The starting design is a nanobody that sits against the addiction module toxin RelE, from the Parcubacteria group, with all three CDR loops touching the target.

Target sequence: MAYSIRPLVSFERTLRKLDKQIARRVIEKLEALAENPGIIGSSMANLPKDLSGLHKVRVGDLRVFFWVDHRKEEIVPYVVDRRDIMYKNLYRGK

Starting nanobody: EVQLVESGGGVVQPGGSLRLSCAASGFTFSFSIMAWYRQAAGIERELIASIEIDGSTDYVDSVKGRFTISRDNSENTMYLQMNSLRAEDTGLYYCAREIIPPPGVAYWGQGTLVTVSS

The two are predicted to dock like this:
């Protein structure tokens, strides 16, 4: 069954900063996952507790971070940006 | 347990400046979108400034050019520099962590009072 996509305000802000063509590719990637949620792999390992369950997917040099709510059948995008920016801040304090 | 502690409020004359601080703990501050809200008497709490994970900022029109939001991820602290203060800036100022599901609950501090008067 197809899932819905419920973007957070933070995702919409980061998406708006992207070139229009790249933003379309990000949306298309998320739509593909929502249409076939069984292909969504495991959430990221070794995250702080407050980020537990976070997933990522690649779109070129960008990373899209999102949660999946299987009870509501929703994908919840959180942010999208360049890989180096995201991982620098994801593991800060290490 | 998430904690947000605002400080730096006080009484200031119109045209004056104040710097507010928000000390944060209990969550991944560097991977959180943070914001300042304010509440004047008898009015709903309103968003006035936000700061993204990458440091990008956004402001409501009424404070644009006068207020500056910033963050120091090494100190888990967010700031609001308020310049050219006006009487209508009077209110309780709250720092907030934007909702992150799961466990997507916005968290608020207790607020710090800013009074702009002669």
């Amino acid at each position: 069954m197809a899932y819905s996509i419920r973007p957070l305000v933070s995702f919409e802000r980061t998406l708006r900063k992207l070139d229009k063509q790249i933003a379309r590719r990000v949306i298309e990637k998320l739509e593909a996952l929502a249409e076939n949620p069984g292909i969504i792999g495991s959430s990221m390992a070794n995250l702080p507790k407050d980020l537990s369950g976070l997933h990522k997917v690649r779109v070129g040099d960008l990373r899209v971070f999102f949660w999946v709510d299987h009870r509501k059948e929703e994908i919840v995008p959180y942010v999208v940006d360049r890989r180096d920016i995201m991982y620098k801040n994801l593991y800060r304090g290490k | 347990e998430v904690q947000l502690v605002e400080s730096g409020g006080g009484v200031v004359q119109p045209g004056g400046s104040l710097r507010l601080s928000c000390a944060a703990s209990g969550f991944t501050f560097s991977f959180s979108i943070m914001a300042w809200y304010r509440q004047a008497a008898g009015i709903e709490r309103e968003l006035i400034a936000s700061i993204e994970i990458d440091g990008s900022t956004d402001y409501v029109d009424s404070v644009k050019g006068r207020f500056t939001i910033s963050r120091d991820n090494s100190e888990n602290t967010m700031y609001l520099q308020m310049n050219s203060l006006r009487a209508e800036d009077t209110g309780l100022y709250y720092c907030a962590r934007e909702i992150i599901p799961p466990p997507g609950v916005a968290y608020w501090g207790q607020g710090t009072l800013v009074t702009v008067s002669s």

Residues are numbered sequentially along each chain, not by an antibody scheme. In CDR1, the binder's F31 lies among target L51, F65, Y78, M86, N89 and L90. In CDR2, I53 shares part of that patch, while E52 and D54 form salt bridges with target R13 and K17. In CDR3, I100, P101 and P102 cover target L8, W67, V76 and Y78.

All structures and changes in binding here come from computation, not measurement. Each mutant is built on the best design so far, called the template, and compared with it.

## Mutant 1

Problem: Would you keep the F31Y mutant or drop it?

Solution: Drop it; predicted binding suffers. The binder's F31 packs into a largely hydrophobic patch and makes a backbone hydrogen bond to target Y78. Tyrosine adds only a hydroxyl, which may be hard to accommodate among nonpolar side chains, though the mutant yields no reliable pose to show this.

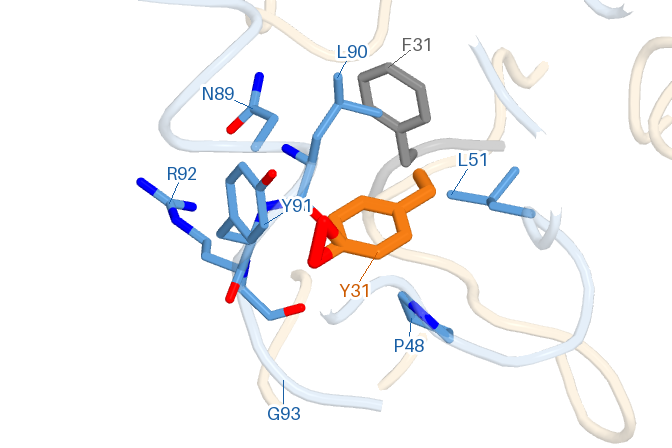
F31Y, with the old side chain gray, the new one orange, and target residues including L51, N89 and L90 blue. Here and below, any dashes link polar atoms that lie close in one sampled model; some don't hold up in repeat predictions, and the text doesn't count them.

## Mutant 2

Problem: Does S30D leave the target bound more firmly than the template does?

Solution: No, it is predicted to bind less firmly. In CDR1, S30 hydrogen-bonds to the backbone of target N89 and rests against N89 and R92. Aspartate cannot donate that bond, a plausible cause of the loss, but its own placement is uncertain.

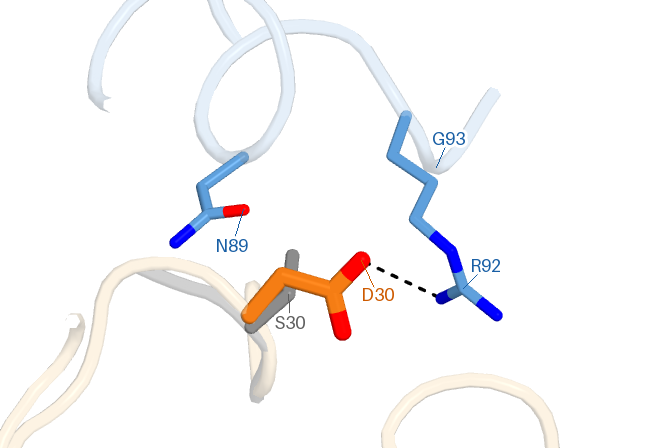
S30D beside target N89, R92 and G93.

## Mutant 3

Problem: State whether I53P is favourable or unfavourable for binding.

Solution: Unfavourable, by prediction. The binder's I53 presses against target Y78, V79, M86 and N89. No dependable pose emerges with proline, which probably covers less of this surface and may bend CDR2.

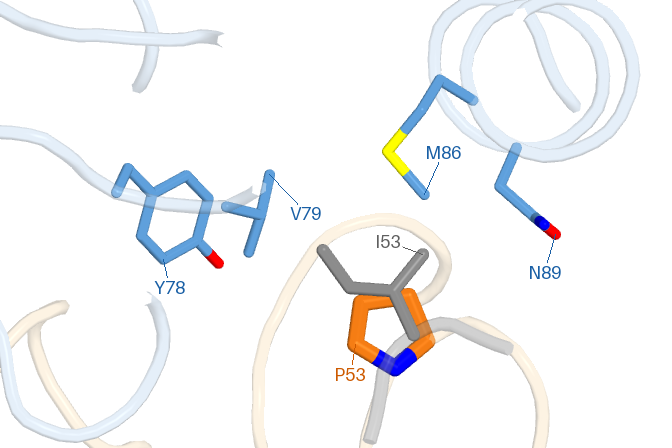
I53P laid onto the template's pose, near target Y78, V79, M86 and N89.

## Mutant 4

Problem: Would you keep S30D/I33V or drop it?

Solution: Drop it; modelled binding weakens. In the template, S30 bonds to the backbone of target N89, and I33 lies against target S10 and Y78. The mutant's contacts are unresolved. S30D hurts alone and could explain the loss, so the pair says little about valine.

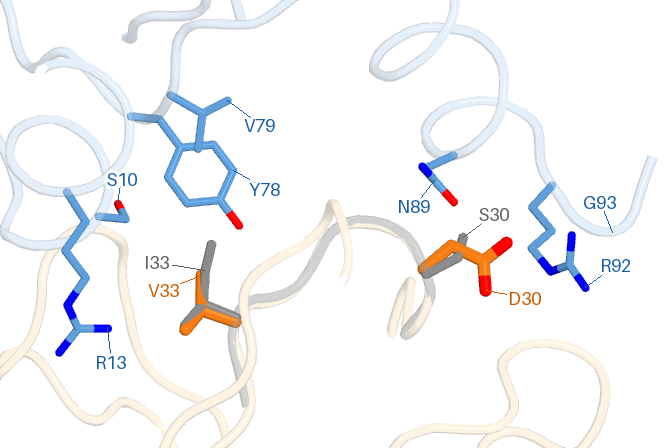
S30D/I33V overlaid on the template's pose, with target residues including S10, Y78 and N89.

## Mutant 5

Problem: Would you expect T28Y to hold the target more firmly than the template does?

Solution: No, the computed hold is weaker. T28 in CDR1 hydrogen-bonds to target D50 through both backbone and side chain, and touches target L51. The mutant cannot be placed reliably; tyrosine likely carries its hydroxyl too far out to replace threonine's.

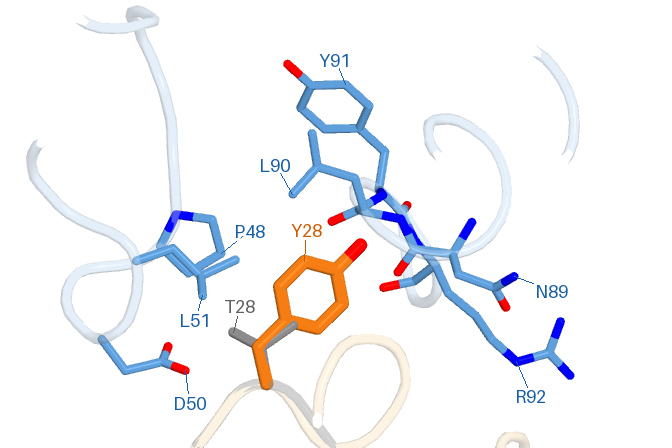
T28Y laid onto the template's pose, near target P48, D50 and L51.

## Mutant 6

Problem: State whether I33V is favourable or unfavourable for binding.

Solution: Favourable in the prediction, and this mutant becomes the template. Valine keeps the packing against target S10 and Y78 and adds a backbone hydrogen bond to Y78. A smaller side chain may let CDR1 settle closer to that strand. The gain comes although binder P101 loses contact with target L8, and P102 with target W67.

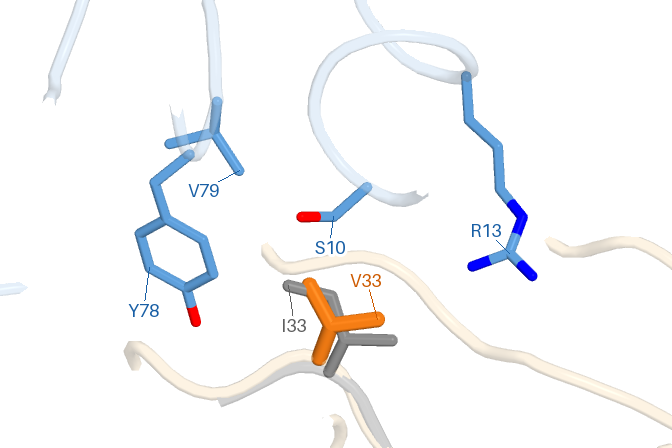
I33V beside target S10, R13, Y78 and V79.

## Mutant 7

Problem: Is S50K/P101L a mutant to keep or to drop?

Solution: Drop it; predicted binding suffers badly. The binder's S50 grazes target R13, while P101 packs against target W67 and V76. Lysine could repel the arginine, and leucine could loosen CDR3, but without a trustworthy pose or separate mutants, neither can take the blame.

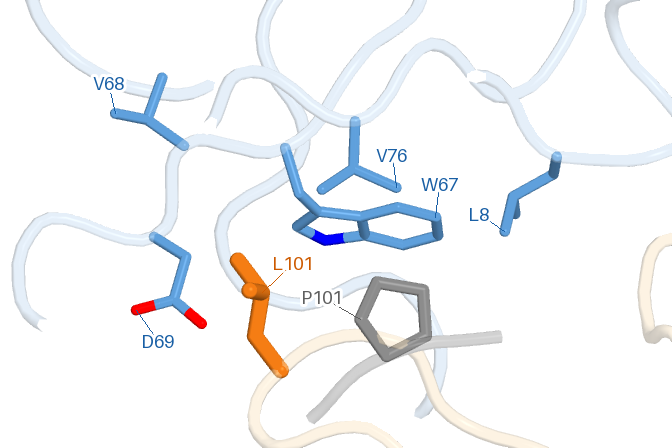
P101L, one of the two mutations, near target L8, W67 and V76.

## Mutant 8

Problem: Does G104A leave the target more firmly bound than the template does?

Solution: No, about as firmly in the model, so the template keeps glycine. Neither residue makes lasting contact with the target from this CDR3 position, which probably explains why the extra methyl group matters little.

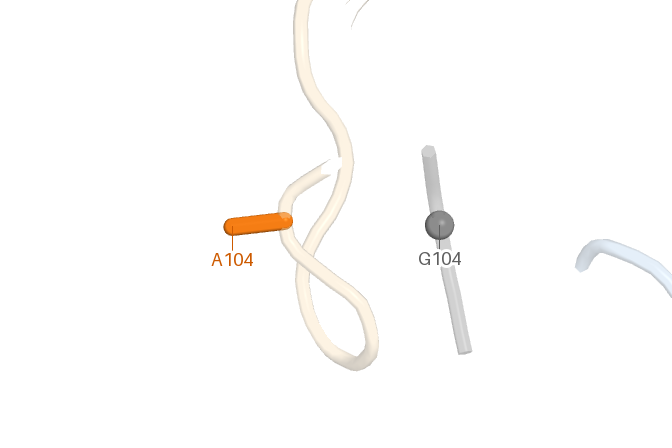
G104A, with the old binder laid onto the new pose and no target residue close enough to draw.

## Mutant 9

Problem: Is I53N favourable or unfavourable for binding?

Solution: Strongly unfavourable, as computed. Asparagine is close to isoleucine in size but brings a polar amide to a position facing target Y78, V79 and M86. No clear pose results. Together with I53P, this suggests a need for a substantial hydrophobic side chain.

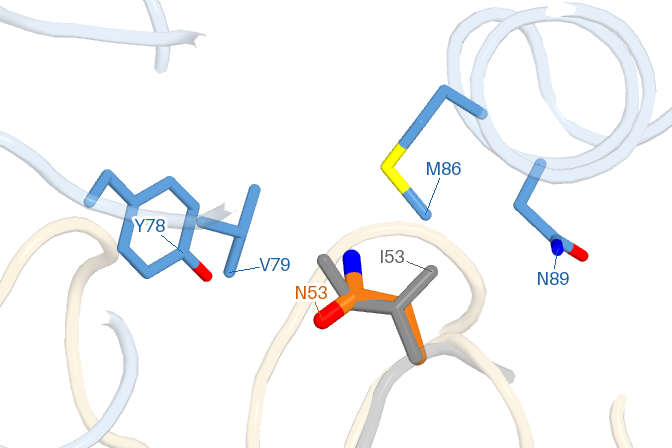
I53N overlaid on the template's pose, beside target Y78, V79, M86 and N89.

## Mutant 10

Problem: Would you keep the D54G/I99P mutant or drop it?

Solution: Keep it; predicted binding improves greatly, and both mutations enter the template. The binder's D54 pairs with target K17 but also lies near the like charge of target D81. Glycine gives up the salt bridge and removes that possible repulsion, only brushing target D81 and I85. Proline at 99, like isoleucine, hardly reaches target L8, but may stiffen CDR3.

Elsewhere, binder E52 gains contact with target T14, I53 gains a backbone hydrogen bond to target N89, and P102 returns to target W67. This comparison cannot divide the credit between the mutations.

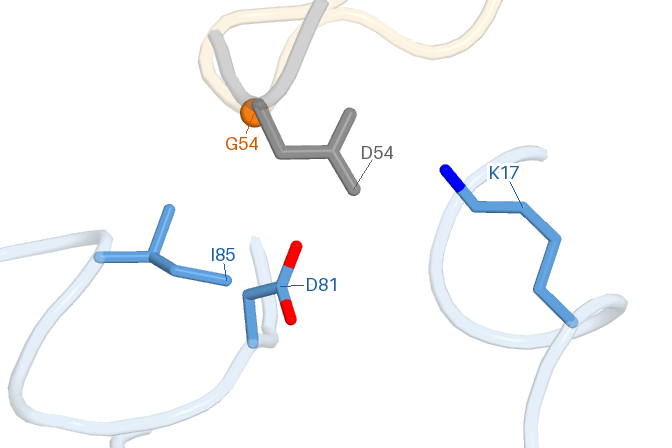
D54G, one of the two mutations, near target K17, D81 and I85.

## Mutant 11

Problem: In your view, does S32V/D58E bind the target more firmly than the template?

Solution: No, it is predicted to bind far less firmly. Binder position 32 only skims target Y78 with either side chain. At 58, glutamate turns faint contacts with target R13 and R16 into salt bridges. These contacts do not explain the loss, and they show that added salt bridges need not mean a better design.

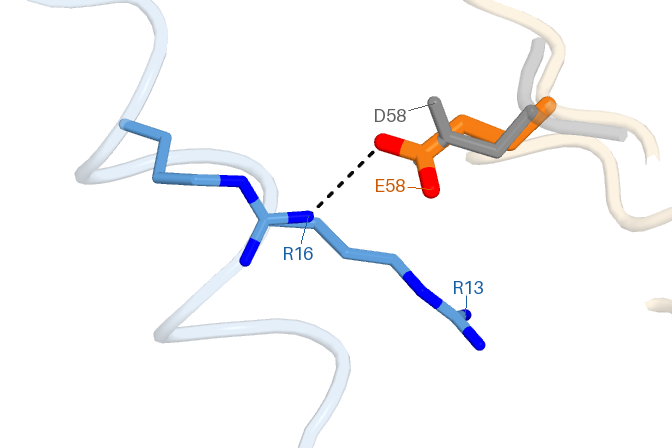
D58E, one of the two mutations, beside target R13 and R16.

## Mutant 12

Problem: State whether S30Y/S50D is favourable or unfavourable for binding.

Solution: Unfavourable in the model. The binder's Y30 lies against target N89, L90 and G93 but lacks serine's hydrogen bond to the N89 backbone. Binder position 50, formerly just grazing target R13, now forms a salt bridge with target K17, as does binder E52.

Binder Y37 and L47 reach target R13, while F27, V33 and E52 lose their packing against target D50, Y78 and R13, respectively. The interface appears to shift, and either mutation could be responsible.

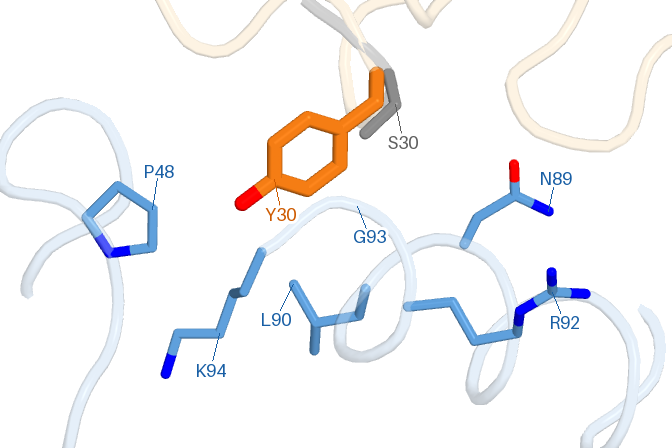
S30Y, one of the two mutations, near target N89, L90 and G93.

## Mutant 13

Problem: Would you keep I100A or drop it?

Solution: Drop it; computed binding declines. Alanine in CDR3 still touches target W67 and Y78, but presumably covers less of their aromatic rings than isoleucine does. The backbone hydrogen bond from binder I53 to target N89 also disappears.

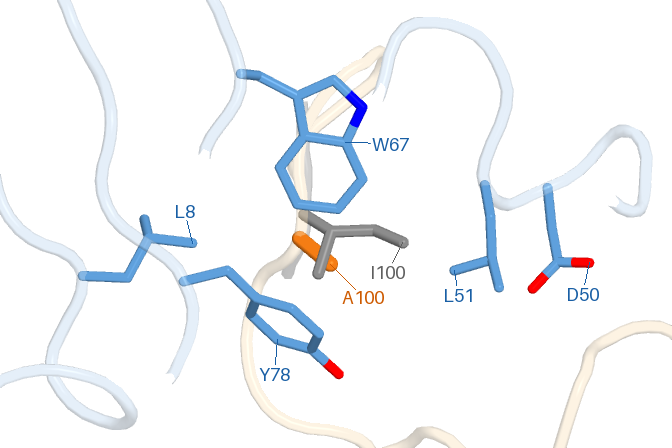
I100A among target residues including L51, W67 and Y78.

## Mutant 14

Problem: Does F27Y/P99Q hold the target more firmly than the template does?

Solution: No, far less firmly, by prediction. In the template, F27 rests against target D50 and P99 lightly touches target L8. The mutant has no credible pose. Losing proline may free CDR3 to move, but the added hydroxyl at 27 could also contribute.

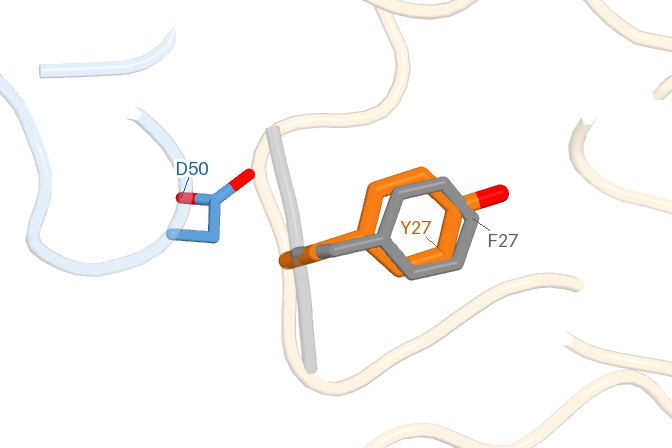
F27Y, one of the two mutations, laid onto the template's pose beside target D50.

## Mutant 15

Problem: Is V33A favourable or unfavourable for binding?

Solution: Favourable, as modelled, and A33 joins the template. In the preceding template, V33 packs against target S10 and Y78; alanine trades that packing for a backbone hydrogen bond to Y78. Less bulk again seems to allow a closer fit.

Binder F31 gains contact with target V79, and S50 with target R13. The backbone of binder T57 takes over from S56 in bonding to target K17, while binder P102 leaves target W67.

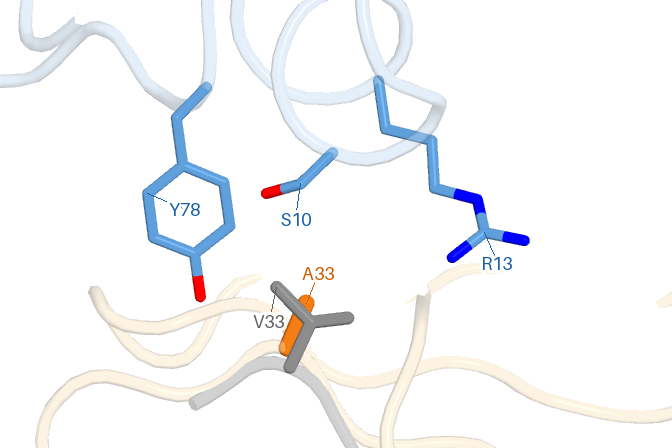
V33A beside target S10, R13 and Y78.

## Mutant 16

Problem: Is A33H a mutant to keep or to drop?

Solution: Drop it; binding is expected to suffer. Where alanine offers only its backbone bond, histidine touches target S10, Y78 and V79 and hydrogen-bonds to the Y78 backbone. However, binder E52 and E98 lose packing against target S10 and V9, respectively. The ring may prop the surfaces apart, consistent with the trend from isoleucine to valine to alanine.

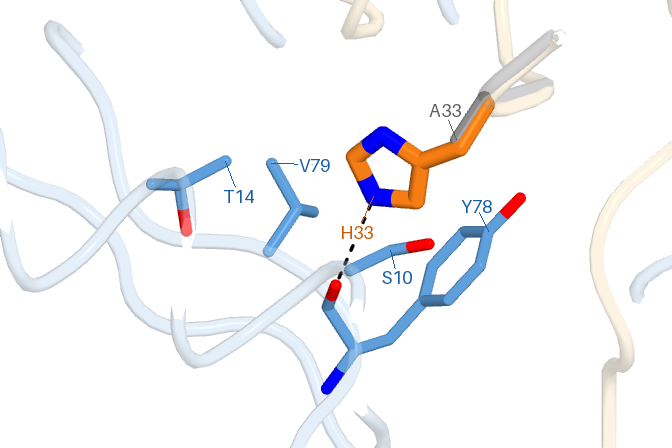
A33H beside target S10, T14, Y78 and V79.

## Mutant 17

Problem: Would you expect P99I to leave the target more firmly bound than the template does?

Solution: No, predicted binding is much weaker. Proline brushes target L8, V9 and Y78, whereas isoleucine makes no persistent contact. Binder E98 loses target V9, and new salt bridges from binder D58 and R97 to target R16 and D50 do not compensate. This reversal isolates proline's value, and with contacts so light, its role is probably to shape CDR3.

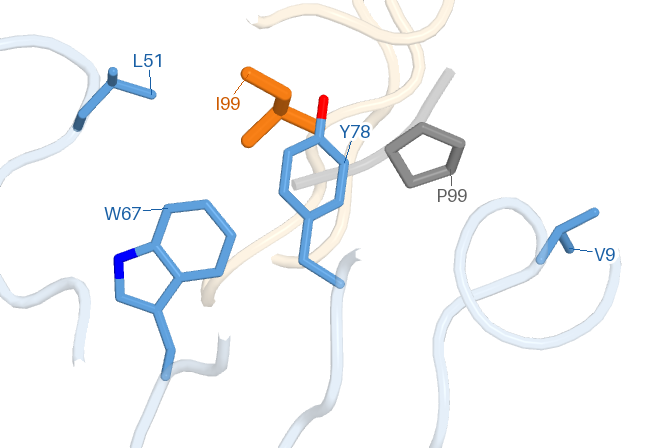
P99I near target V9, L51, W67 and Y78.

## Mutant 18

Problem: State whether I53P is favourable or unfavourable in the present template.

Solution: Strongly unfavourable in the prediction. The binder's I53 now makes a backbone hydrogen bond to target N89 as well as packing against target Y78, V79, M86 and N89. Proline again gives no reliable pose and may disrupt both kinds of contact.

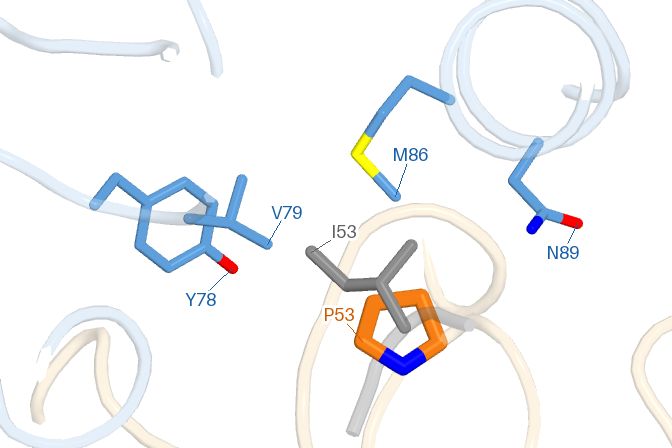
I53P overlaid on the template's pose, among target Y78, V79, M86 and N89.

## Mutant 19

Problem: Would you keep the F27K/P101L mutant or drop it?

Solution: Drop it; modelled binding falls sharply. The binder's F27 now scarcely reaches target D50, while P101 rests on target W67. Lysine might seem suited to the aspartate, but no dependable pose supports a pairing. Both mutants containing P101L fare very poorly, which casts suspicion on it without isolating it.

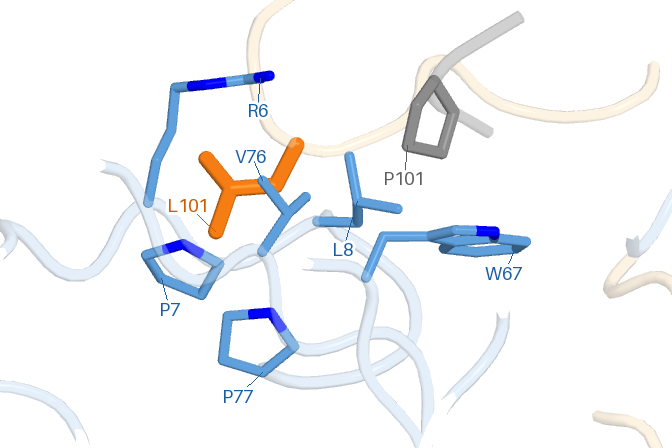
P101L, one of the two mutations, laid onto the template's pose near target L8, W67 and V76.

## The design and its target

The best design overall is I33A/D54G/I99P, predicted to bind far better than the starting nanobody.

Final sequence: EVQLVESGGGVVQPGGSLRLSCAASGFTFSFSAMAWYRQAAGIERELIASIEIGGSTDYVDSVKGRFTISRDNSENTMYLQMNSLRAEDTGLYYCAREPIPPPGVAYWGQGTLVTVSS

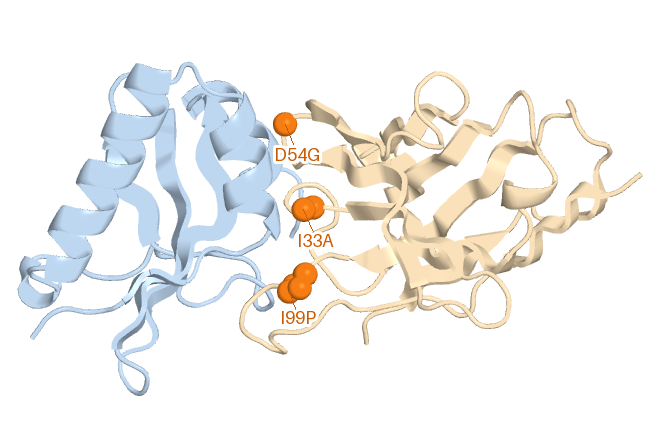
The final complex, with the target pale blue, the binder pale orange, and side chains that differ from the start as orange spheres.

The predictions favour a binder that covers the hydrophobic surface around target Y78 with phenylalanine at 31 and isoleucine at 53 and 100. At the edge of that surface, they favour the small hydroxyl side chains of binder T28 and S30, which hydrogen-bond to target D50 and N89. The binder's acidic E52 and E98 pair with target R13, though neither position is varied.

Fit appears to count for more than added contacts. Alanine is the best residue tried at binder position 33, and proline is favoured at 99. Glycine at 54, which avoids a negative charge beside target D81, and proline at 101 have support only from paired mutations. The predictions argue against a hydroxyl on the ring at 31, asparagine or proline at 53, bulk at 28 or 33, aspartate at 30, and trimming 100 to alanine.